The binder covers a mostly helical surface of a DNA alkylation repair enzyme from Clostridia, where a strip of leucines and isoleucines runs between charged and polar side chains. It is an 82-residue minibinder that starts with its first and third helices against this strip.

Target sequence: MDIFKTFYDARDDENAAKMSAYMKNKFPFLGIPKPIRAKLSKDFLKDKKKDKEVHWQFIFQCYDMPEREFHYFALDYLTAVKALLVSNDIDKIEKLIITNQRKDRHRHFKRGDT

Starting binder: EEEEEIEKLIARGLREIVVVLPAFDQRPRLSPKDRKRVRKAIRLLKKIKDIIEENGEEGLEEIKEVLEIVIEFLEKLLKELQ

In silico complex, binder last:
């Protein structure tokens, strides 16, 4: 099951433009409203509660995607598995917050250095 | 702009905890100094959460959710490690 494909297939370009405008055009969106995102991810998240550890690679994979709904999905995952957090995960949480800071207003993103 | 300052404050709060991480891994209990640092971090993170709630900006909701998870984890840690 490819949850990323599932999200892309649920794309709504008109709604994405509205969501992006609400966020002052700082973030691209897929256009998936929260209730629909919850439905699309329900079985995935239920299965992940059976995991024995937090899969940080998945979280950062979500944050590598440009669209904001993937970032929300990463947090939905983290909320679902938060009982698995251990003290060593604090470094990963700090990295997550710093990665979030690198959004549209980060110097690297906006400079067009290519 | 305001998001960058809030994230800097969060990073400062989390750094208070990073210094005690080796103690968590090596011992089942926190020293009084380590407990004080964890409590200080909790207070700082709660203050930052309150600032985000007062601003109401949608872009900051994501950070608030992470802070709630971290605060809950740290409070559990204080209880379990005596």
């Amino acid at each position: 099951m490819d949850i990323f494909k599932t999200f892309y297939d649920a794309r709504d370009d008109e709604n994405a433009a509205k969501m992006s405008a609400y966020m002052k055009n700082k973030f691209p969106f897929l256009g998936i409203p929260k209730p629909i995102r919850a439905k699309l991810s329900k079985d995935f998240l239920k299965d992940k509660k059976k995991d024995k550890e937090v899969h940080w690679q998945f979280i950062f994979q979500c944050y590598d995607m440009p669209e904001r709904e993937f970032h929300y999905f990463a947090l939905d995952y983290l909320t679902a598995v938060k009982a698995l957090l251990v003290s060593n995960d604090i470094d990963k949480i700090e990295k997550l917050i710093i990665t979030n800071q690198r959004k549209d207003r980060h110097r690297h993103f906006k400079r067009g250095d290519t | 702009e305001e998001e960058e300052e809030i994230e800097k404050l969060i990073a400062r709060g989390l750094r208070e905890i990073v210094v005690v991480l080796p103690a968590f891994d090596q011992r089942p209990r926190l020293s009084p100094k380590d407990r004080k640092r964890v409590r200080k971090a909790i207070r700082l993170l709660k203050k930052i959460k309150d600032i985000i709630e007062e601003n109401g900006e949608e872009g900051l909701e994501e950070i608030k959710e992470v802070l709630e998870i971290v605060i809950e984890f740290l409070e559990k840690l204080l209880k379990e490690l005596q």

All structures and outcomes here are computed, and none has been tested experimentally. Each mutant is made from the best design so far, and replacements always refer to the binder.

## Glu3 and Val18

In the first helix, Glu3 has no steady partner and Val18 only grazes target Ile90 and Glu94, so what does E3Y/V18F do? The mutant underperforms in silico. It cannot be placed reliably on the target, and neither aromatic replacement can be blamed alone.

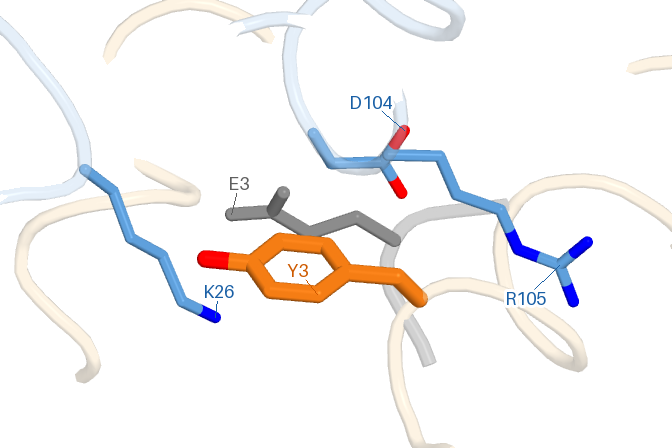
E3Y, with the old side chain in gray, the new one in orange, and target Lys26, Asp104 and Arg105 in blue. These views use one predicted model apiece and draw its polar contacts as dashes; the text goes by what most predictions agree on, which may be fewer bonds.

## Ile63

Can the third helix spare a methyl group through I63V, where Ile63 just brushes target Asn100? Predicted binding is reduced. No dependable bound arrangement emerges, which so faint a contact does not explain.

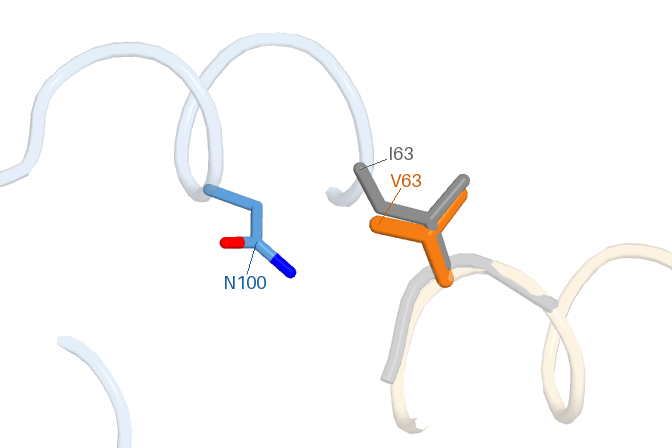
I63V, overlaid on the earlier pose beside target Asn100.

## Lys40

What about K40A, at a second-helix lysine with no lasting target contact? It is predicted to be tolerated but is not kept. Alanine also stays clear of the target, although binder Glu58 stops resting against target Tyr22.

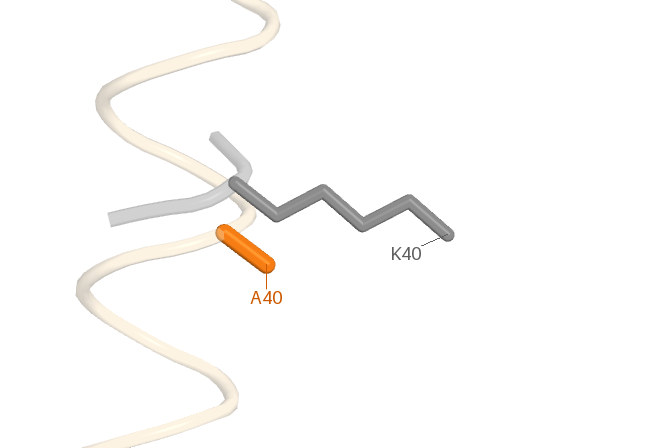
K40A, with no target residue near enough to draw.

## Glu1

Does E1Q matter, neutralizing a terminal side chain that has no stable partner? Predicted binding is essentially unchanged, and Glu1 stays. The mutant's placement is uncertain, so its contacts cannot be read.

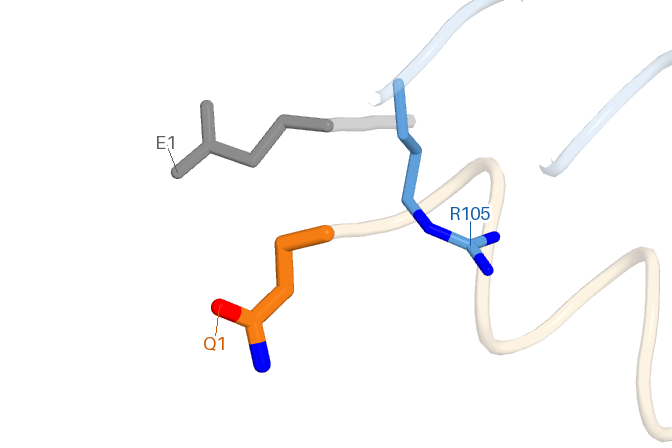
E1Q near target Arg105.

## Ile69

Binder Ile69 rests against target Leu78, so how does the polar replacement I69Q fare? Predicted affinity falls. The binder has no well-defined position, plausibly because an amide is a poor partner for leucine.

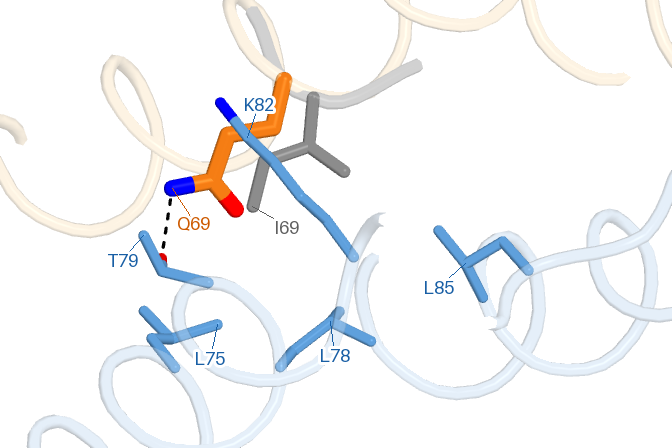
I69Q among target Leu75, Leu78, Thr79, Lys82 and Leu85.

## Glu4

What does E4Y bring where Glu4 skims target Gln101 and Arg105? Predicted affinity holds level, and the replacement is set aside. The tyrosine finds no steady contact.

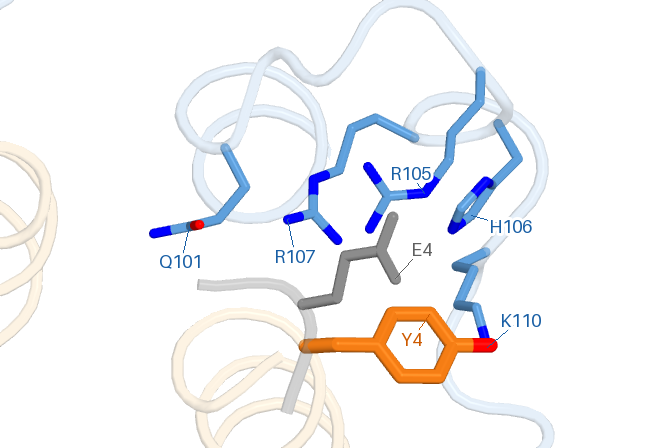
E4Y with nearby target residues, including Gln101 and Arg105.

## Phe73

Binder Phe73 lies against target Leu85, Val86, Ser87 and Ile90, so what follows from F73Q? The replacement is predicted to be damaging. The bound arrangement becomes uncertain, suggesting that glutamine cannot stand in for the ring's broad nonpolar face.

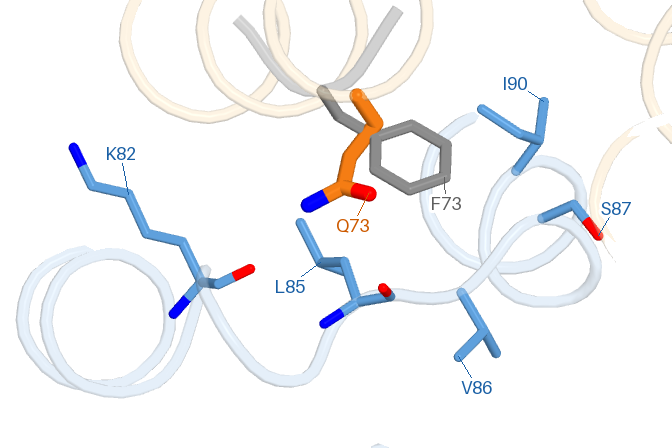
F73Q, overlaid on the earlier pose by target Lys82, Leu85, Val86, Ser87 and Ile90.

## Glu58

How does E58N affect the loop where binder Glu58 leans on target Tyr22 and Met23? Predicted affinity decreases. The shorter, neutral asparagine may lack the reach or the charge, though no reliable placement is available to check this.

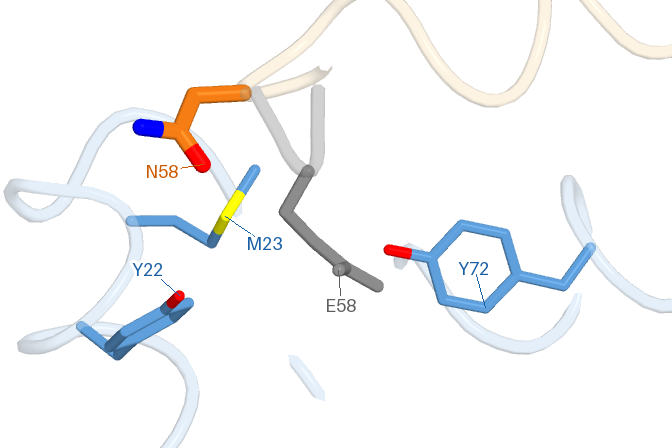
E58N beside target Tyr22, Met23 and Tyr72.

## Val66

Binder Val66 touches target Leu75 and Ile97, so what does an extra methyl group from V66I do? This mutant outperforms the starting design in silico and is carried forward. Isoleucine keeps both contacts and adds target Leu96, probably filling the nonpolar strip more completely. The binder shifts, and its Arg15 loses a salt bridge to target Glu94.

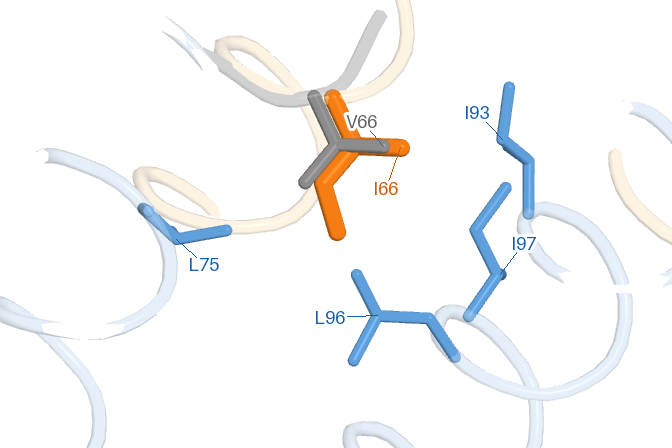
V66I among target Leu75, Ile93, Leu96 and Ile97.

## Leu21 and Arg27

With binder Leu21 against target Ile90 and loop residue Arg27 lacking a steady partner, what comes of L21T/R27E? The pair is predicted to be tolerated, without being adopted. Threonine touches target Ser87 instead, perhaps an even trade, while binder Glu27 remains unengaged.

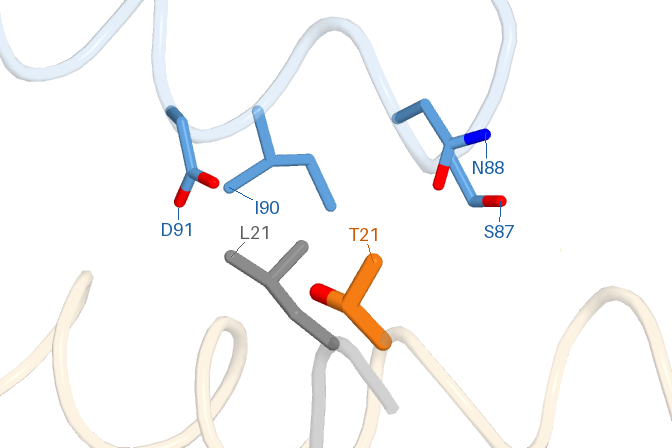
L21T near target Ser87, Asn88, Ile90 and Asp91.

## Asp25

Binder Asp25 now only brushes target Ser87 and Asn88, so what if D25K reverses its charge? Predicted affinity rises, making this the best design so far. In a shifted pose, lysine lies along target Ile90 and forms a salt bridge with Asp91. Its long hydrocarbon stem and positive tip appear to suit this boundary between nonpolar and acidic surface.

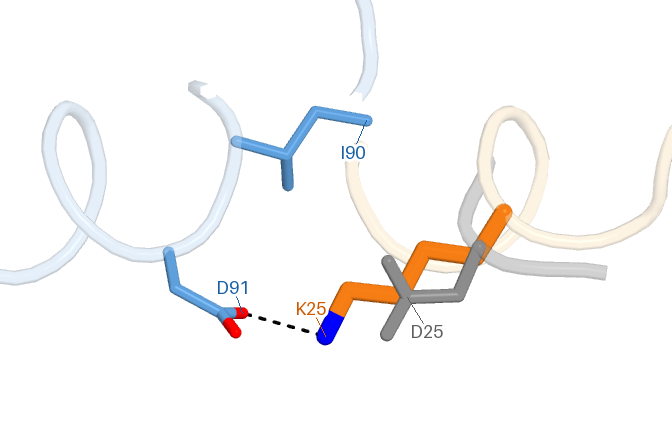
D25K by target Ile90 and Asp91, with the old binder overlaid on the new pose.

## Phe73 again

What happens when F73Y adds a hydroxyl to the ring, which now contacts target Leu85, Val86, Ile90 and Ile93? Predicted binding is improved, and tyrosine is kept. It preserves those contacts and hydrogen bonds to the target backbone at Val86 and Ile90, which likely anchors the ring. Elsewhere, binder Glu61 gains a salt bridge to target Lys34.

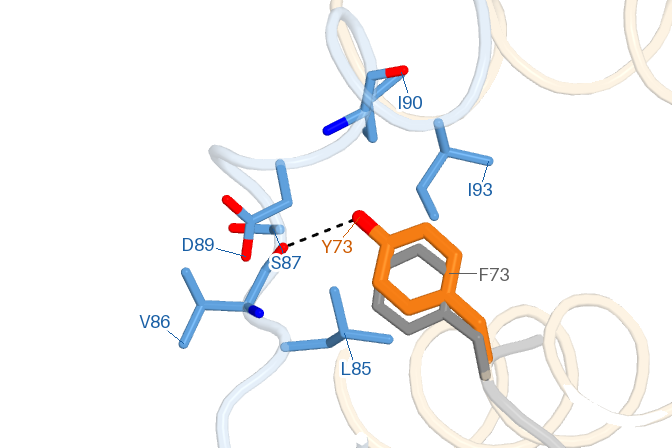
F73Y with target Leu85, Val86, Ser87, Asp89, Ile90 and Ile93.

## Leu14 and Leu21

Binder Leu14 meets target Ile97 and Gln101, while Leu21 covers target Ile90, Ile93 and Glu94. How does L14I/L21A compare? Predicted affinity falls sharply. The binder moves, with isoleucine retaining only target Ile97 and alanine only Ile90. Thinner packing along the first helix is a likely cause, though the two effects cannot be separated.

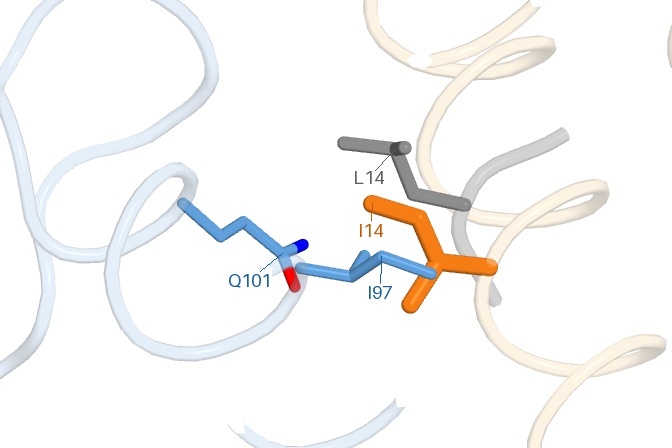
L14I beside target Ile97 and Gln101.

## Tyr73

Binder Tyr73 combines ring packing with hydrogen bonds to target Val86 and Ile90. What does Y73S do by offering a hydroxyl without the ring? The mutant underperforms badly in silico. It has no trustworthy pose, and serine is presumably too short to fill the site or reach the same backbone.

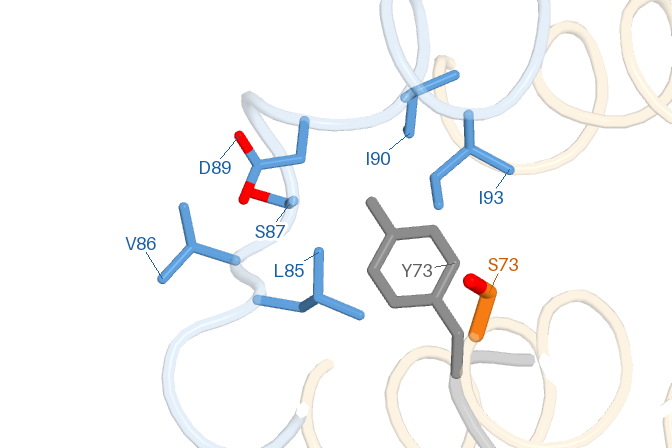
Y73S, overlaid on the earlier pose near target residues including Leu85, Val86 and Ile90.

## Arg15 and Leu77

What is the effect of R15L/L77G, given that Arg15 grazes target Gln101 and Leu77 sits on target Ser87 and Ile90? Predicted binding is greatly reduced. The binder's placement is unresolved. Glycine removes a packing side chain and may loosen the third helix, but R15L could contribute too.

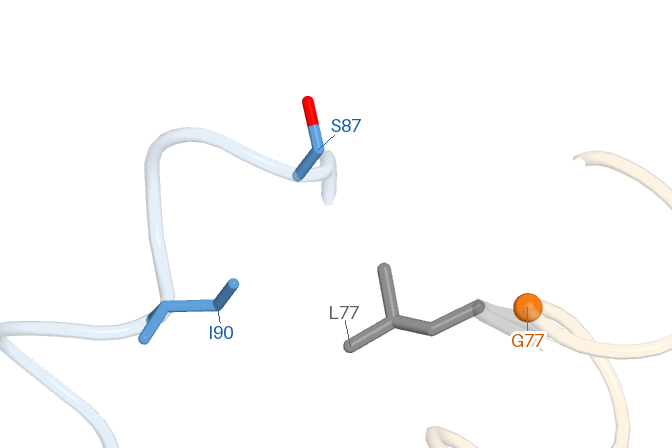
L77G opposite target Ser87 and Ile90.

## Glu7, Glu61 and Glu62

Binder Glu7 touches target His108, and Glu61 pairs with target Lys34 and Arg37. Binder Glu62 hydrogen bonds to target Tyr63, pairs with Arg68 and lies against Tyr72 and Leu75. Where does E7N/E61D/E62A lead? The combination is predicted to be advantageous, and all three replacements are retained.

The pose shifts, and Asn7 hydrogen bonds to target Gln101 and touches Arg105. Binder Asp61 takes over the salt bridge to target Arg68 and hydrogen bonds to Tyr72, while binder Ala62 makes only glancing contact. This handover may fit the surface better, but no replacement is tested alone.

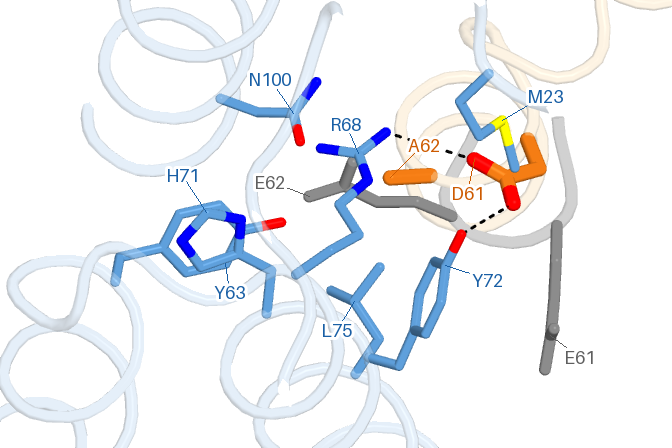
E62A and E61D with target residues including Tyr63, Arg68, Tyr72 and Leu75.

## Leu74

Binder Leu74 hardly reaches target Ile90, so what does the bulkier L74F do? Predicted affinity decreases steeply. Phenylalanine does settle against Ile90, but binder Glu3, Asn7 and Val18 lose contacts with target Lys26, Arg105 and Glu94, respectively. The ring may disturb the seating of the first helix.

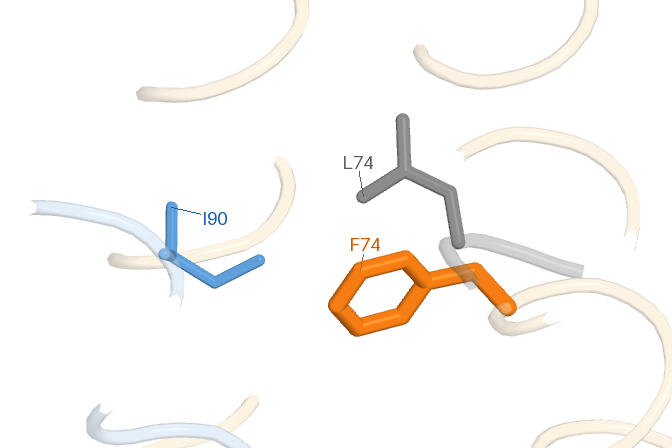
L74F next to target Ile90.

## Ile69 again

How does I69V fare, keeping the partner of target Leu78 nonpolar while shortening it? It is predicted to be very damaging. Valine still touches Leu78, yet binder Gly59 loses its backbone hydrogen bond to target Arg68, and binder Leu21 and Phe24 lose packing with target Asp91 and Ser87. Together with I69Q, this suggests that both isoleucine's size and its nonpolar character matter.

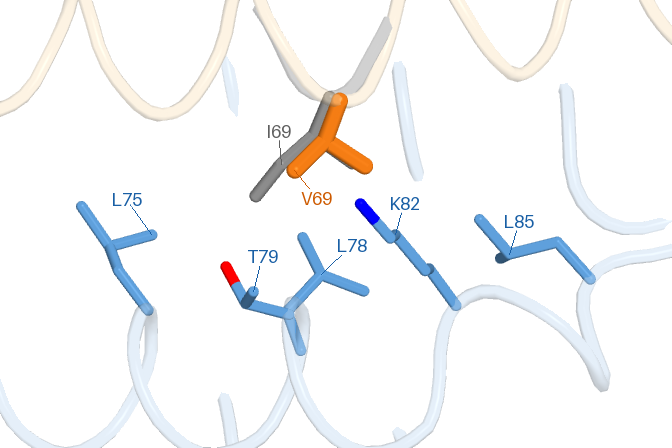
I69V among target Leu75, Leu78, Thr79, Lys82 and Leu85.

## Leu21 and Phe24

Binder Leu21 contacts target Ile90 and Asp91, while Phe24 touches target Ser87 and Ile90 and hydrogen bonds to Ser87 through its own backbone. What does L21K/F24I change? Predicted affinity increases, and both replacements stay. Lysine keeps the Ile90 contact and forms salt bridges with target Asp91 and Glu94, while isoleucine rests on Ser87. Charge pairing is a plausible reason, as with D25K, although F24I may share the credit.

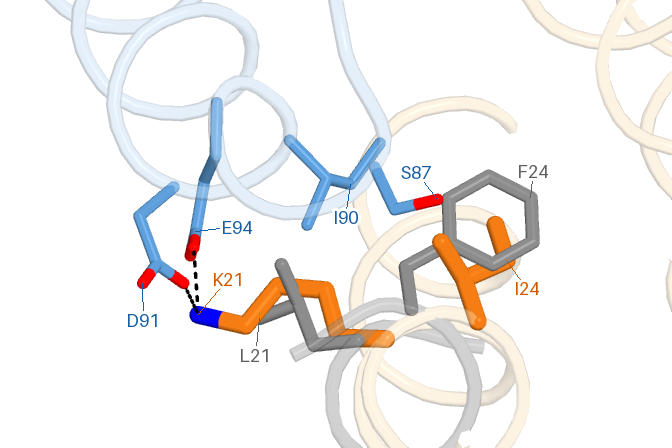
L21K/F24I with target Ser87, Ile90, Asp91 and Glu94.

## What this target wants

That last mutant is the best design overall and far outperforms the start in silico. It carries E7N/L21K/F24I/D25K/E61D/E62A/V66I/F73Y.

Final binder: EEEEEINKLIARGLREIVVVKPAIKQRPRLSPKDRKRVRKAIRLLKKIKDIIEENGEEGLDAIKEILEIVIEYLEKLLKELQ

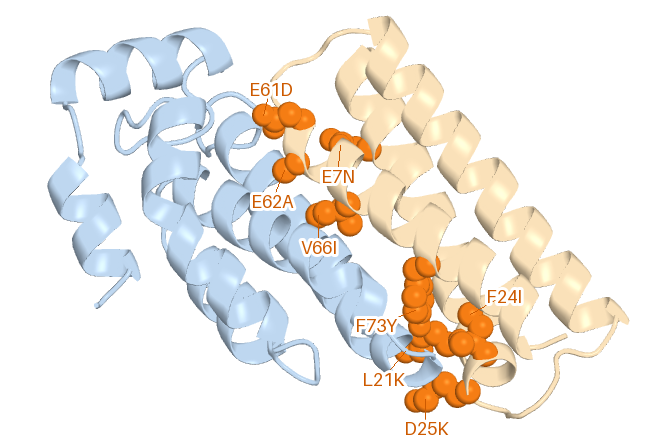
The final complex, with the target in pale blue, the binder in pale orange and side chains that differ from the start as orange spheres.

The predictions favor closely fitted nonpolar side chains along the central strip: binder Leu14 on target Ile97 and Ile98, binder Ile66 on target Leu75 and Leu96, and binder Ile69 on target Leu78. At binder position 73 they prefer tyrosine, whose ring packs while its hydroxyl reaches the target backbone.

Around that core, they favor complementary charges. Binder Lys21 and Lys25 cross target Ile90 toward the acidic patch of Asp91 and Glu94, and binder Asp61 meets target Arg68, although only Lys25 is tested singly. In the binder's loop, Glu58 is preferred to asparagine against target Tyr22 and Met23.

The predictions disfavor losing the ring at binder position 73, shortening Ile63 or Ile69, making position 69 polar and putting phenylalanine at 74. Alanine at 21 and glycine at 77 are also suspect, though each appears only in a pair. Even a replacement that keeps or adds a local contact can lower predicted affinity, so it pays to inspect the whole interface.